Antibody variants against an RpiR-type helix-turn-helix protein

The site on this HTH rpiR-type domain-containing protein from Bacillota mixes acids, lysines and exposed hydrophobic side chains. A binder has to cover the nonpolar surface while accommodating charges of both signs that lie close together.

Target sequence: MSLLYKLEYQDNFTDLEKGIANYILDHKDYIVDLKITDLAELTYTSPSTISRFCKKLVEKSYNDFRIHFASSVIGDYKSKTYII

Starting antibody Fv: VH: QVQLVESGGGVVRPGRSLRLSCAASGFTFSASEMNWVRQAPGKGLEWVAYISPVGALTYYRDSVKGRFTISRDDSKNTLYLQMNSLRTEDTAVYYCARMSFGVVLEQLVLEKTAVWGLGTTVTVSS VL: DIVMTQSPLSLSVTPGEPASISCRSSQSLDLGDEDPELDWYLQKPGHSPQLLIYLASNRASGVPDRFSGSGSGTEYTLKISRVEAEDVGVYYCMQSFWMPYTFGQGTKLEIK

Predicted structure:
Amino acid sequence: MSLLYKLEYQDNFTDLEKGIANYILDHKDYIVDLKITDLAELTYTSPSTISRFCKKLVEKSYNDFRIHFASSVIGDYKSKTYII
Amino acid sequence: QVQLVESGGGVVRPGRSLRLSCAASGFTFSASEMNWVRQAPGKGLEWVAYISPVGALTYYRDSVKGRFTISRDDSKNTLYLQMNSLRTEDTAVYYCARMSFGVVLEQLVLEKTAVWGLGTTVTVSS
Amino acid sequence: DIVMTQSPLSLSVTPGEPASISCRSSQSLDLGDEDPELDWYLQKPGHSPQLLIYLASNRASGVPDRFSGSGSGTEYTLKISRVEAEDVGVYYCMQSFWMPYTFGQGTKLEIK
Repeated sequence: MSLLYKLEYQDNFTDLEKGIANYILDHKDYIVDLKITDLAELTYTSPSTISRFCKKLVEKSYNDFRIHFASSVIGDYKSKTYII
Repeated sequence: QVQLVESGGGVVRPGRSLRLSCAASGFTFSASEMNWVRQAPGKGLEWVAYISPVGALTYYRDSVKGRFTISRDDSKNTLYLQMNSLRTEDTAVYYCARMSFGVVLEQLVLEKTAVWGLGTTVTVSS
Repeated sequence: DIVMTQSPLSLSVTPGEPASISCRSSQSLDLGDEDPELDWYLQKPGHSPQLLIYLASNRASGVPDRFSGSGSGTEYTLKISRVEAEDVGVYYCMQSFWMPYTFGQGTKLEIK
């Protein structure tokens, strides 16, 4: 199950975690360049809360989360039909 | 080629205003954080202001807060610094800087790139 | 504000010899097991700064392998294994984890 899919499905997410996930899903284009402190500010949480959320999903740091998220977005784009 | 070009510097008296511009090219500007960094003659580097991707957040060093405004026009790939109530201690070369992470998917790593303009000179003197 | 303190502030090095510059932060630049947001820049005379090291230990693209960075928490080090004439300039550490971003005072490296 890809990270993008986990964020969309939100299985066993608290309301706080749903808020973080929804923000990330709405701003896929620039999450990679969004600092942990910026994401915390934008989601009305803390850097510690963001870090724990990332550990819950990927068992690693926020930086590892950003890598996996970028990979998941590219993988999902390729698996869906698109006309160019 | 990633490129940043600053403009709008000049010589002004204390209390006056200047607007700096930074024209960006070679990257997706709206997805990048942007910074202004200054350097007074013969002195070290001093961070001035930050704007997040799409302009959702802005931050300033305390000494310019309330006087300077960072902004971006993503449709024109341009970063701005409006400098009001200028003081002699604001005299510096002002750099536009992109300090961004990207993901190298083949290696699954974050890579930081930093691109700085050549700077524009602001002189505040009586 | 996080104060970044560099040592030494000036360094004269014979070509081919090693150099070491330290940077101390007034607060930790990592959050538990998050990577430290500590960069090293070189500003050559008459030029804009250029990134050497990011996340304490990663060399930026195009930076020679004689440059290395290390450290965690509040203590960070930049090392040059063999100084060359082109390494002349001012070296800055910068933290970008907590707002406002802050630079060290700079370390001027000269060739002797």

All structures, and every verdict on whether a change helps, harms or preserves binding, are computed rather than measured. H: and L: mark the antibody's heavy and light chains, and target residues have no prefix. Numbering is sequential along each chain.

At the start, CDR-H3 lays hydrophobic side chains against V32, I67, A70 and I74, while CDR-H1 and CDR-H2 face the stretch from Y30 to L42. CDR-L3 covers K35 to T37, and the acids of CDR-L1 reach S51, K55 and N63.

The first variant combines H:S52Y, H:A56V and H:L57F in CDR-H2 and is predicted to be neutral. The tyrosine hydrogen-bonds to D38, which serine only grazes. The phenylalanine keeps L42 but trades D38 and E41 for Y44, and the valine finds no lasting partner. Contacts with D33 and Y30 are lost elsewhere, perhaps offsetting the gains, and the starting design is retained.

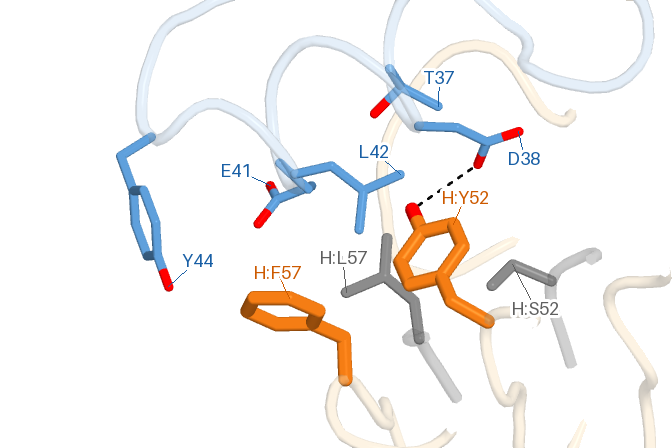
H:L57F and H:S52Y near T37, D38, E41, L42 and Y44, with old side chains gray, new ones orange and target residues blue. Only one of the repeated predictions is pictured each time, with dashes for its possible hydrogen bonds; the text follows the consensus of the predictions, so the two can differ.

The next variant, carrying H:S100G, L:D33E and L:F97M, ranks better and becomes the best design so far. Glycine gives up a CDR-H3 hydrogen bond to D33, the longer glutamate keeps the K55 salt bridge and adds packing, and methionine only brushes I36, where phenylalanine rests firmly. These contacts do not clearly explain the gain, and this variant cannot assign it to one substitution.

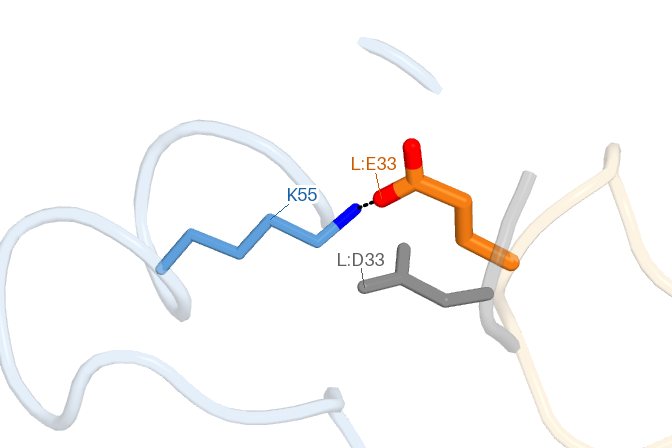
L:D33E beside target K55.

On that background, H:E33Q in CDR-H1 is predicted to be beneficial and is carried forward. The glutamate holds a negative charge close to target D33. Glutamine preserves the backbone hydrogen bond and adds another hydrogen bond and packing with that aspartate, while L:M99 settles against K35. Replacing a repelling carboxylate with an amide donor of similar size is the likely reason.

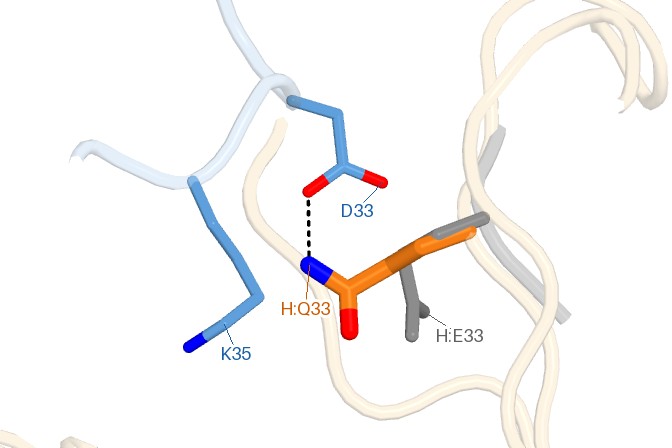
H:E33Q with target D33 and K35.

Reverting the CDR-L1 acid with L:E33D leaves the ranking about the same. Either acid pairs with K55, so length seems to matter little here. A salt bridge from L:E37 to K35 drops out, and the best design so far keeps glutamate.

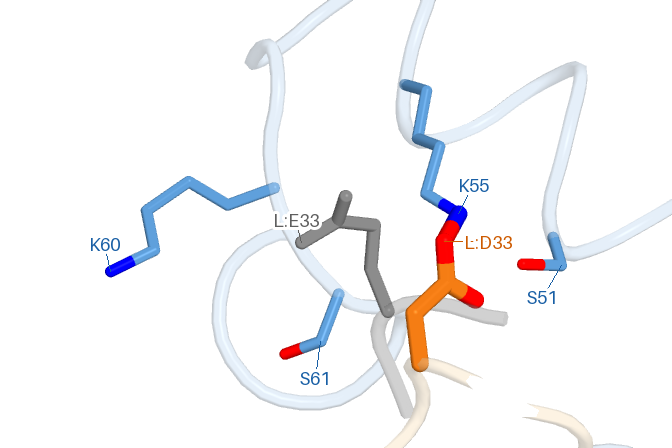
L:E33D among target S51, K55, K60 and S61.

Together, H:A31S, H:M99L and L:Y101D are predicted to be tolerated but are not kept. Serine stays against Y30 and adds a hydrogen bond to the D29 backbone, while neither side chain at H:99 steadily touches the target. The aspartate replaces tyrosine's packing on K35 with a salt bridge, but L:E37 loses its own, so one ion pair may simply displace another.

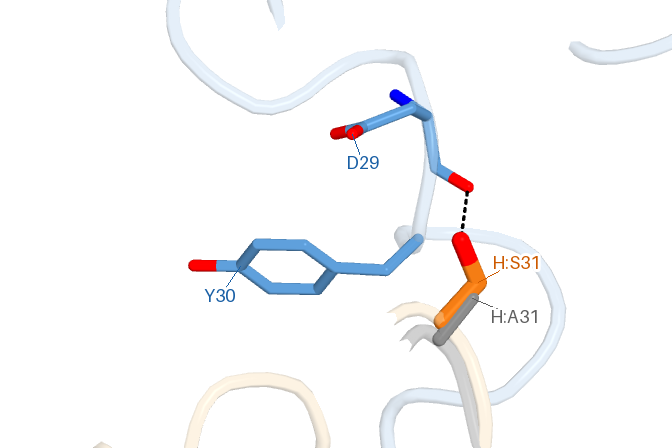
H:A31S beside target D29 and Y30.

L:S96D in CDR-L3 is computed to be neutral and is set aside. It retains the backbone hydrogen bond to K35 and adds a salt bridge. The loss of the H:Q33 hydrogen bond to D33 and of L:M99 packing on K35 may cancel that benefit.

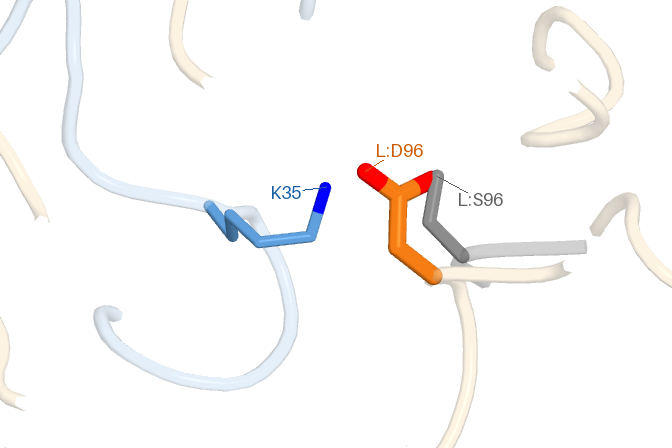
L:S96D next to target K35.

With H:A31K, the calculation shows no preference, and alanine stays. Lysine keeps the Y30 contact and extends to D29 without forming a salt bridge. This CDR-H1 position appears to accept quite different side chains.

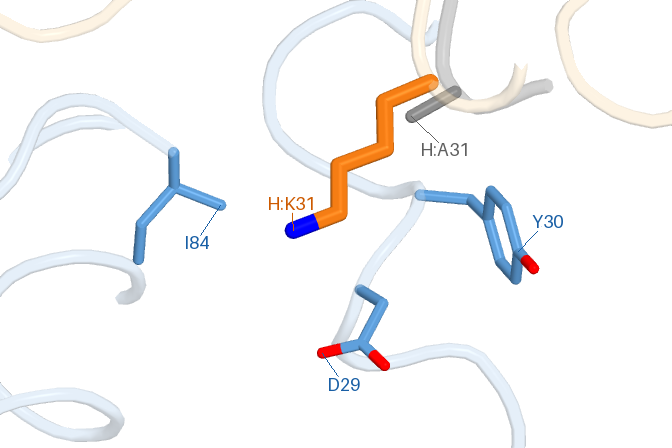
H:A31K with target D29, Y30 and I84.

H:Y59L in CDR-H2 is predicted to be strongly deleterious and is discarded. Tyrosine only skims D38 and E41, and leucine has no steady contact, so the direct loss hardly explains the penalty. However, H:Q33 and H:P53 lose contacts with D33, and H:Y50 leaves K35, despite some new packing elsewhere. The leucine may unsettle neighbors that carry the interface.

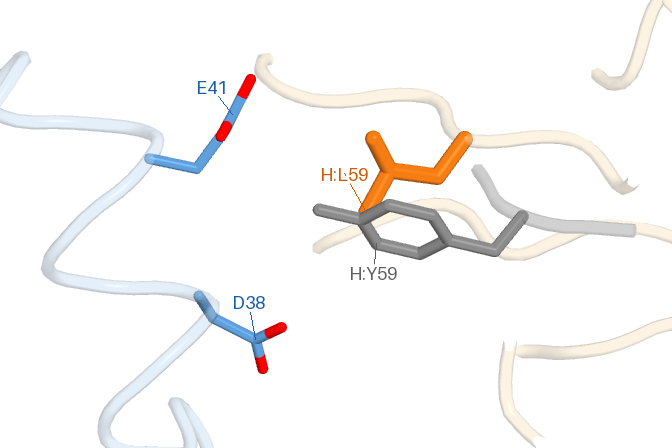
H:Y59L facing target D38 and E41.

L:M99D in CDR-L3 ranks level with the best design so far and is not adopted. Methionine lies against K35, whereas aspartate fails to engage it despite the complementary charge. Other polar links to K35 and D33 disappear and H:Y59 gains a hydrogen bond to D38; the contacts do not explain why this costs so little.

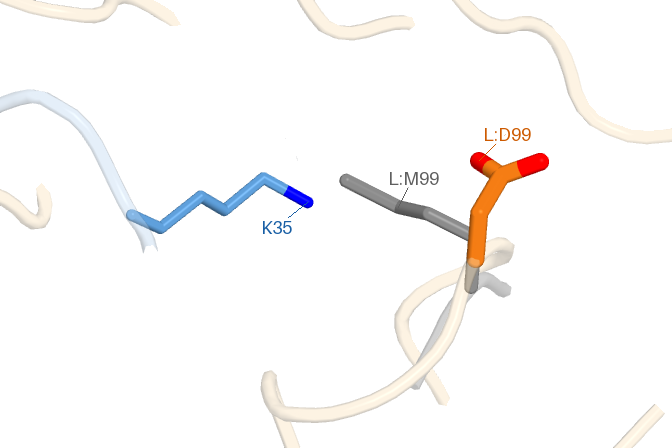
L:M99D near target K35.

In CDR-H3, H:G102I is predicted to be tolerated, and glycine remains. Both residues make only glancing contact with V32, so the added bulk apparently finds little to cover. A new salt bridge from H:R98 to D33 brings no evident advantage.

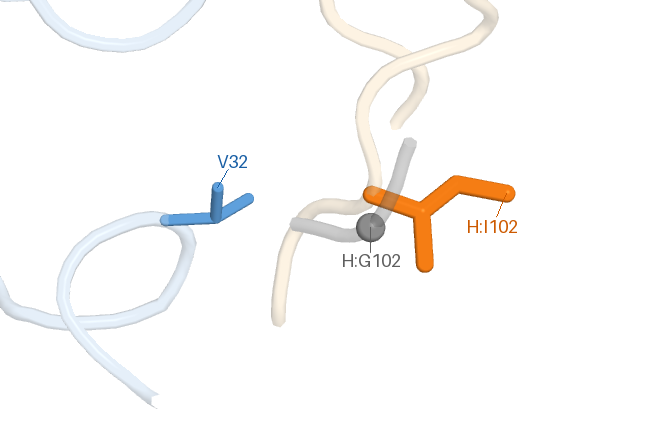
H:G102I beside target V32.

The combination of H:S52K, H:V103I and L:L31D is heavily disfavored by the calculation and is dropped. Lysine pairs with D38 and bonds to the D33 backbone, but H:Y50 loses its packing on K35 and D38. Isoleucine keeps A70 while exchanging V32 for I67, and aspartate abandons leucine's contact with P47. H:K112 also comes close to the like-charged K35. Lost packing and repulsion are plausible causes, though no single substitution can be blamed.

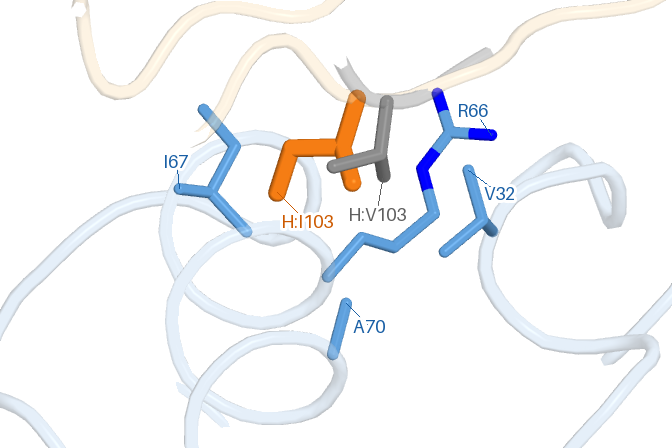
H:V103I among target V32, R66, I67 and A70.

H:F101H makes essentially no difference to the ranking, so phenylalanine stays. This CDR-H3 residue binds D33 through its backbone, which probably explains why either ring serves. The L:E37 salt bridge to K35 is again lost without apparent cost.

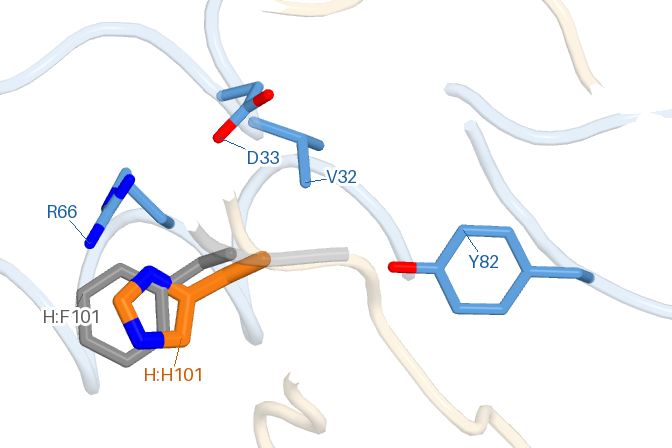
H:F101H with target V32, D33, R66 and Y82.

H:V54G in CDR-H2 is computed to be favorable and joins the best design so far. Valine rests on Y30, whereas glycine scarcely reaches it, and H:A31 loses its Y30 contact too. The contacts do not account for the improvement; glycine may let the loop adopt a less strained shape.

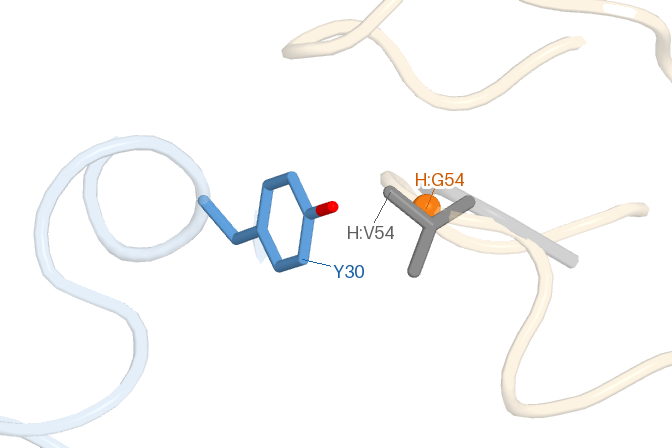
H:V54G beside target Y30.

Restoring serine in CDR-H3 with H:G100S ranks worse, and glycine is retained. Serine regains its hydrogen bond to D33, but the antibody shifts on the target. H:F101 loses its backbone bond to D33, and H:Q33 moves its hydrogen bond to that residue's backbone. Glycine appears to permit a better arrangement around the aspartate, which suggests that it contributes to the earlier three-substitution gain.

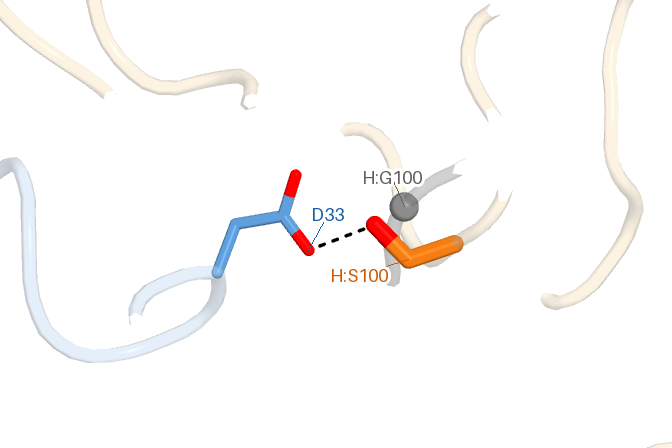
H:G100S next to target D33.

H:Y59K is predicted to be neutral and is not carried forward. Lysine replaces tyrosine's faint contacts with a salt bridge to E41, so an aromatic ring is not required. Both residues offer a long reach and a polar tip toward this acidic patch, which may be what leucine lacks.

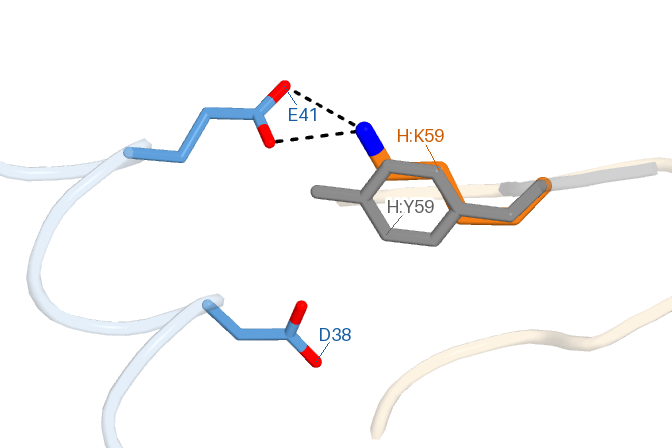
H:Y59K facing target D38 and E41.

For H:L105M in CDR-H3, the ranking is about unchanged, and leucine stays. Both cover A70, S71 and I74, consistent with a surface that accepts hydrophobic side chains of similar size. CDR-L1 gains some contacts but loses the L:D35 hydrogen bond to N63.

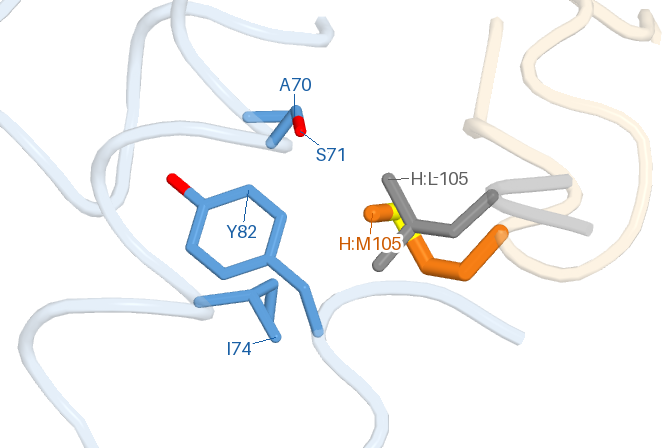
H:L105M with target A70, S71, I74 and Y82.

The best design overall carries H:E33Q, H:V54G, H:S100G, L:D33E and L:F97M. It ranks far better than the start, and its interface is predicted with confidence.

Final sequence: VH: QVQLVESGGGVVRPGRSLRLSCAASGFTFSASQMNWVRQAPGKGLEWVAYISPGGALTYYRDSVKGRFTISRDDSKNTLYLQMNSLRTEDTAVYYCARMGFGVVLEQLVLEKTAVWGLGTTVTVSS VL: DIVMTQSPLSLSVTPGEPASISCRSSQSLDLGEEDPELDWYLQKPGHSPQLLIYLASNRASGVPDRFSGSGSGTEYTLKISRVEAEDVGVYYCMQSMWMPYTFGQGTKLEIK

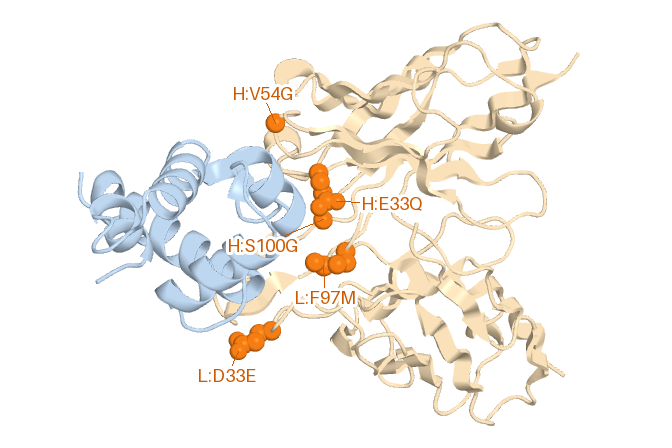
The final complex, with the target pale blue, the binder pale orange and side chains that differ from the start as orange spheres.

The predictions favor a binder that meets target D33 with neutral hydrogen-bond donors, namely glutamine at H:33 and the backbone of H:101, and that has glycine at H:100 and H:54. Hydrophobic side chains at H:103, H:105, H:108 and H:110 cover the helix bearing I67, A70 and I74. H:Y50 and H:L57 hold the region around D38, while CDR-L3 covers K35 and T37. Either acid at L:33 pairs with K55, and L:E34 and L:D35 supply hydrogen bonds to S51, Y62 and N63. At H:59, a long side chain with a polar end, tyrosine or lysine, is preferred.

The calculations disfavor glutamate at H:33, serine at H:100, leucine at H:59, and the combination of H:S52K, H:V103I and L:L31D. Extra acids near K35 bring no predicted gain, and a new hydrogen bond or salt bridge has to be weighed against the contacts it displaces.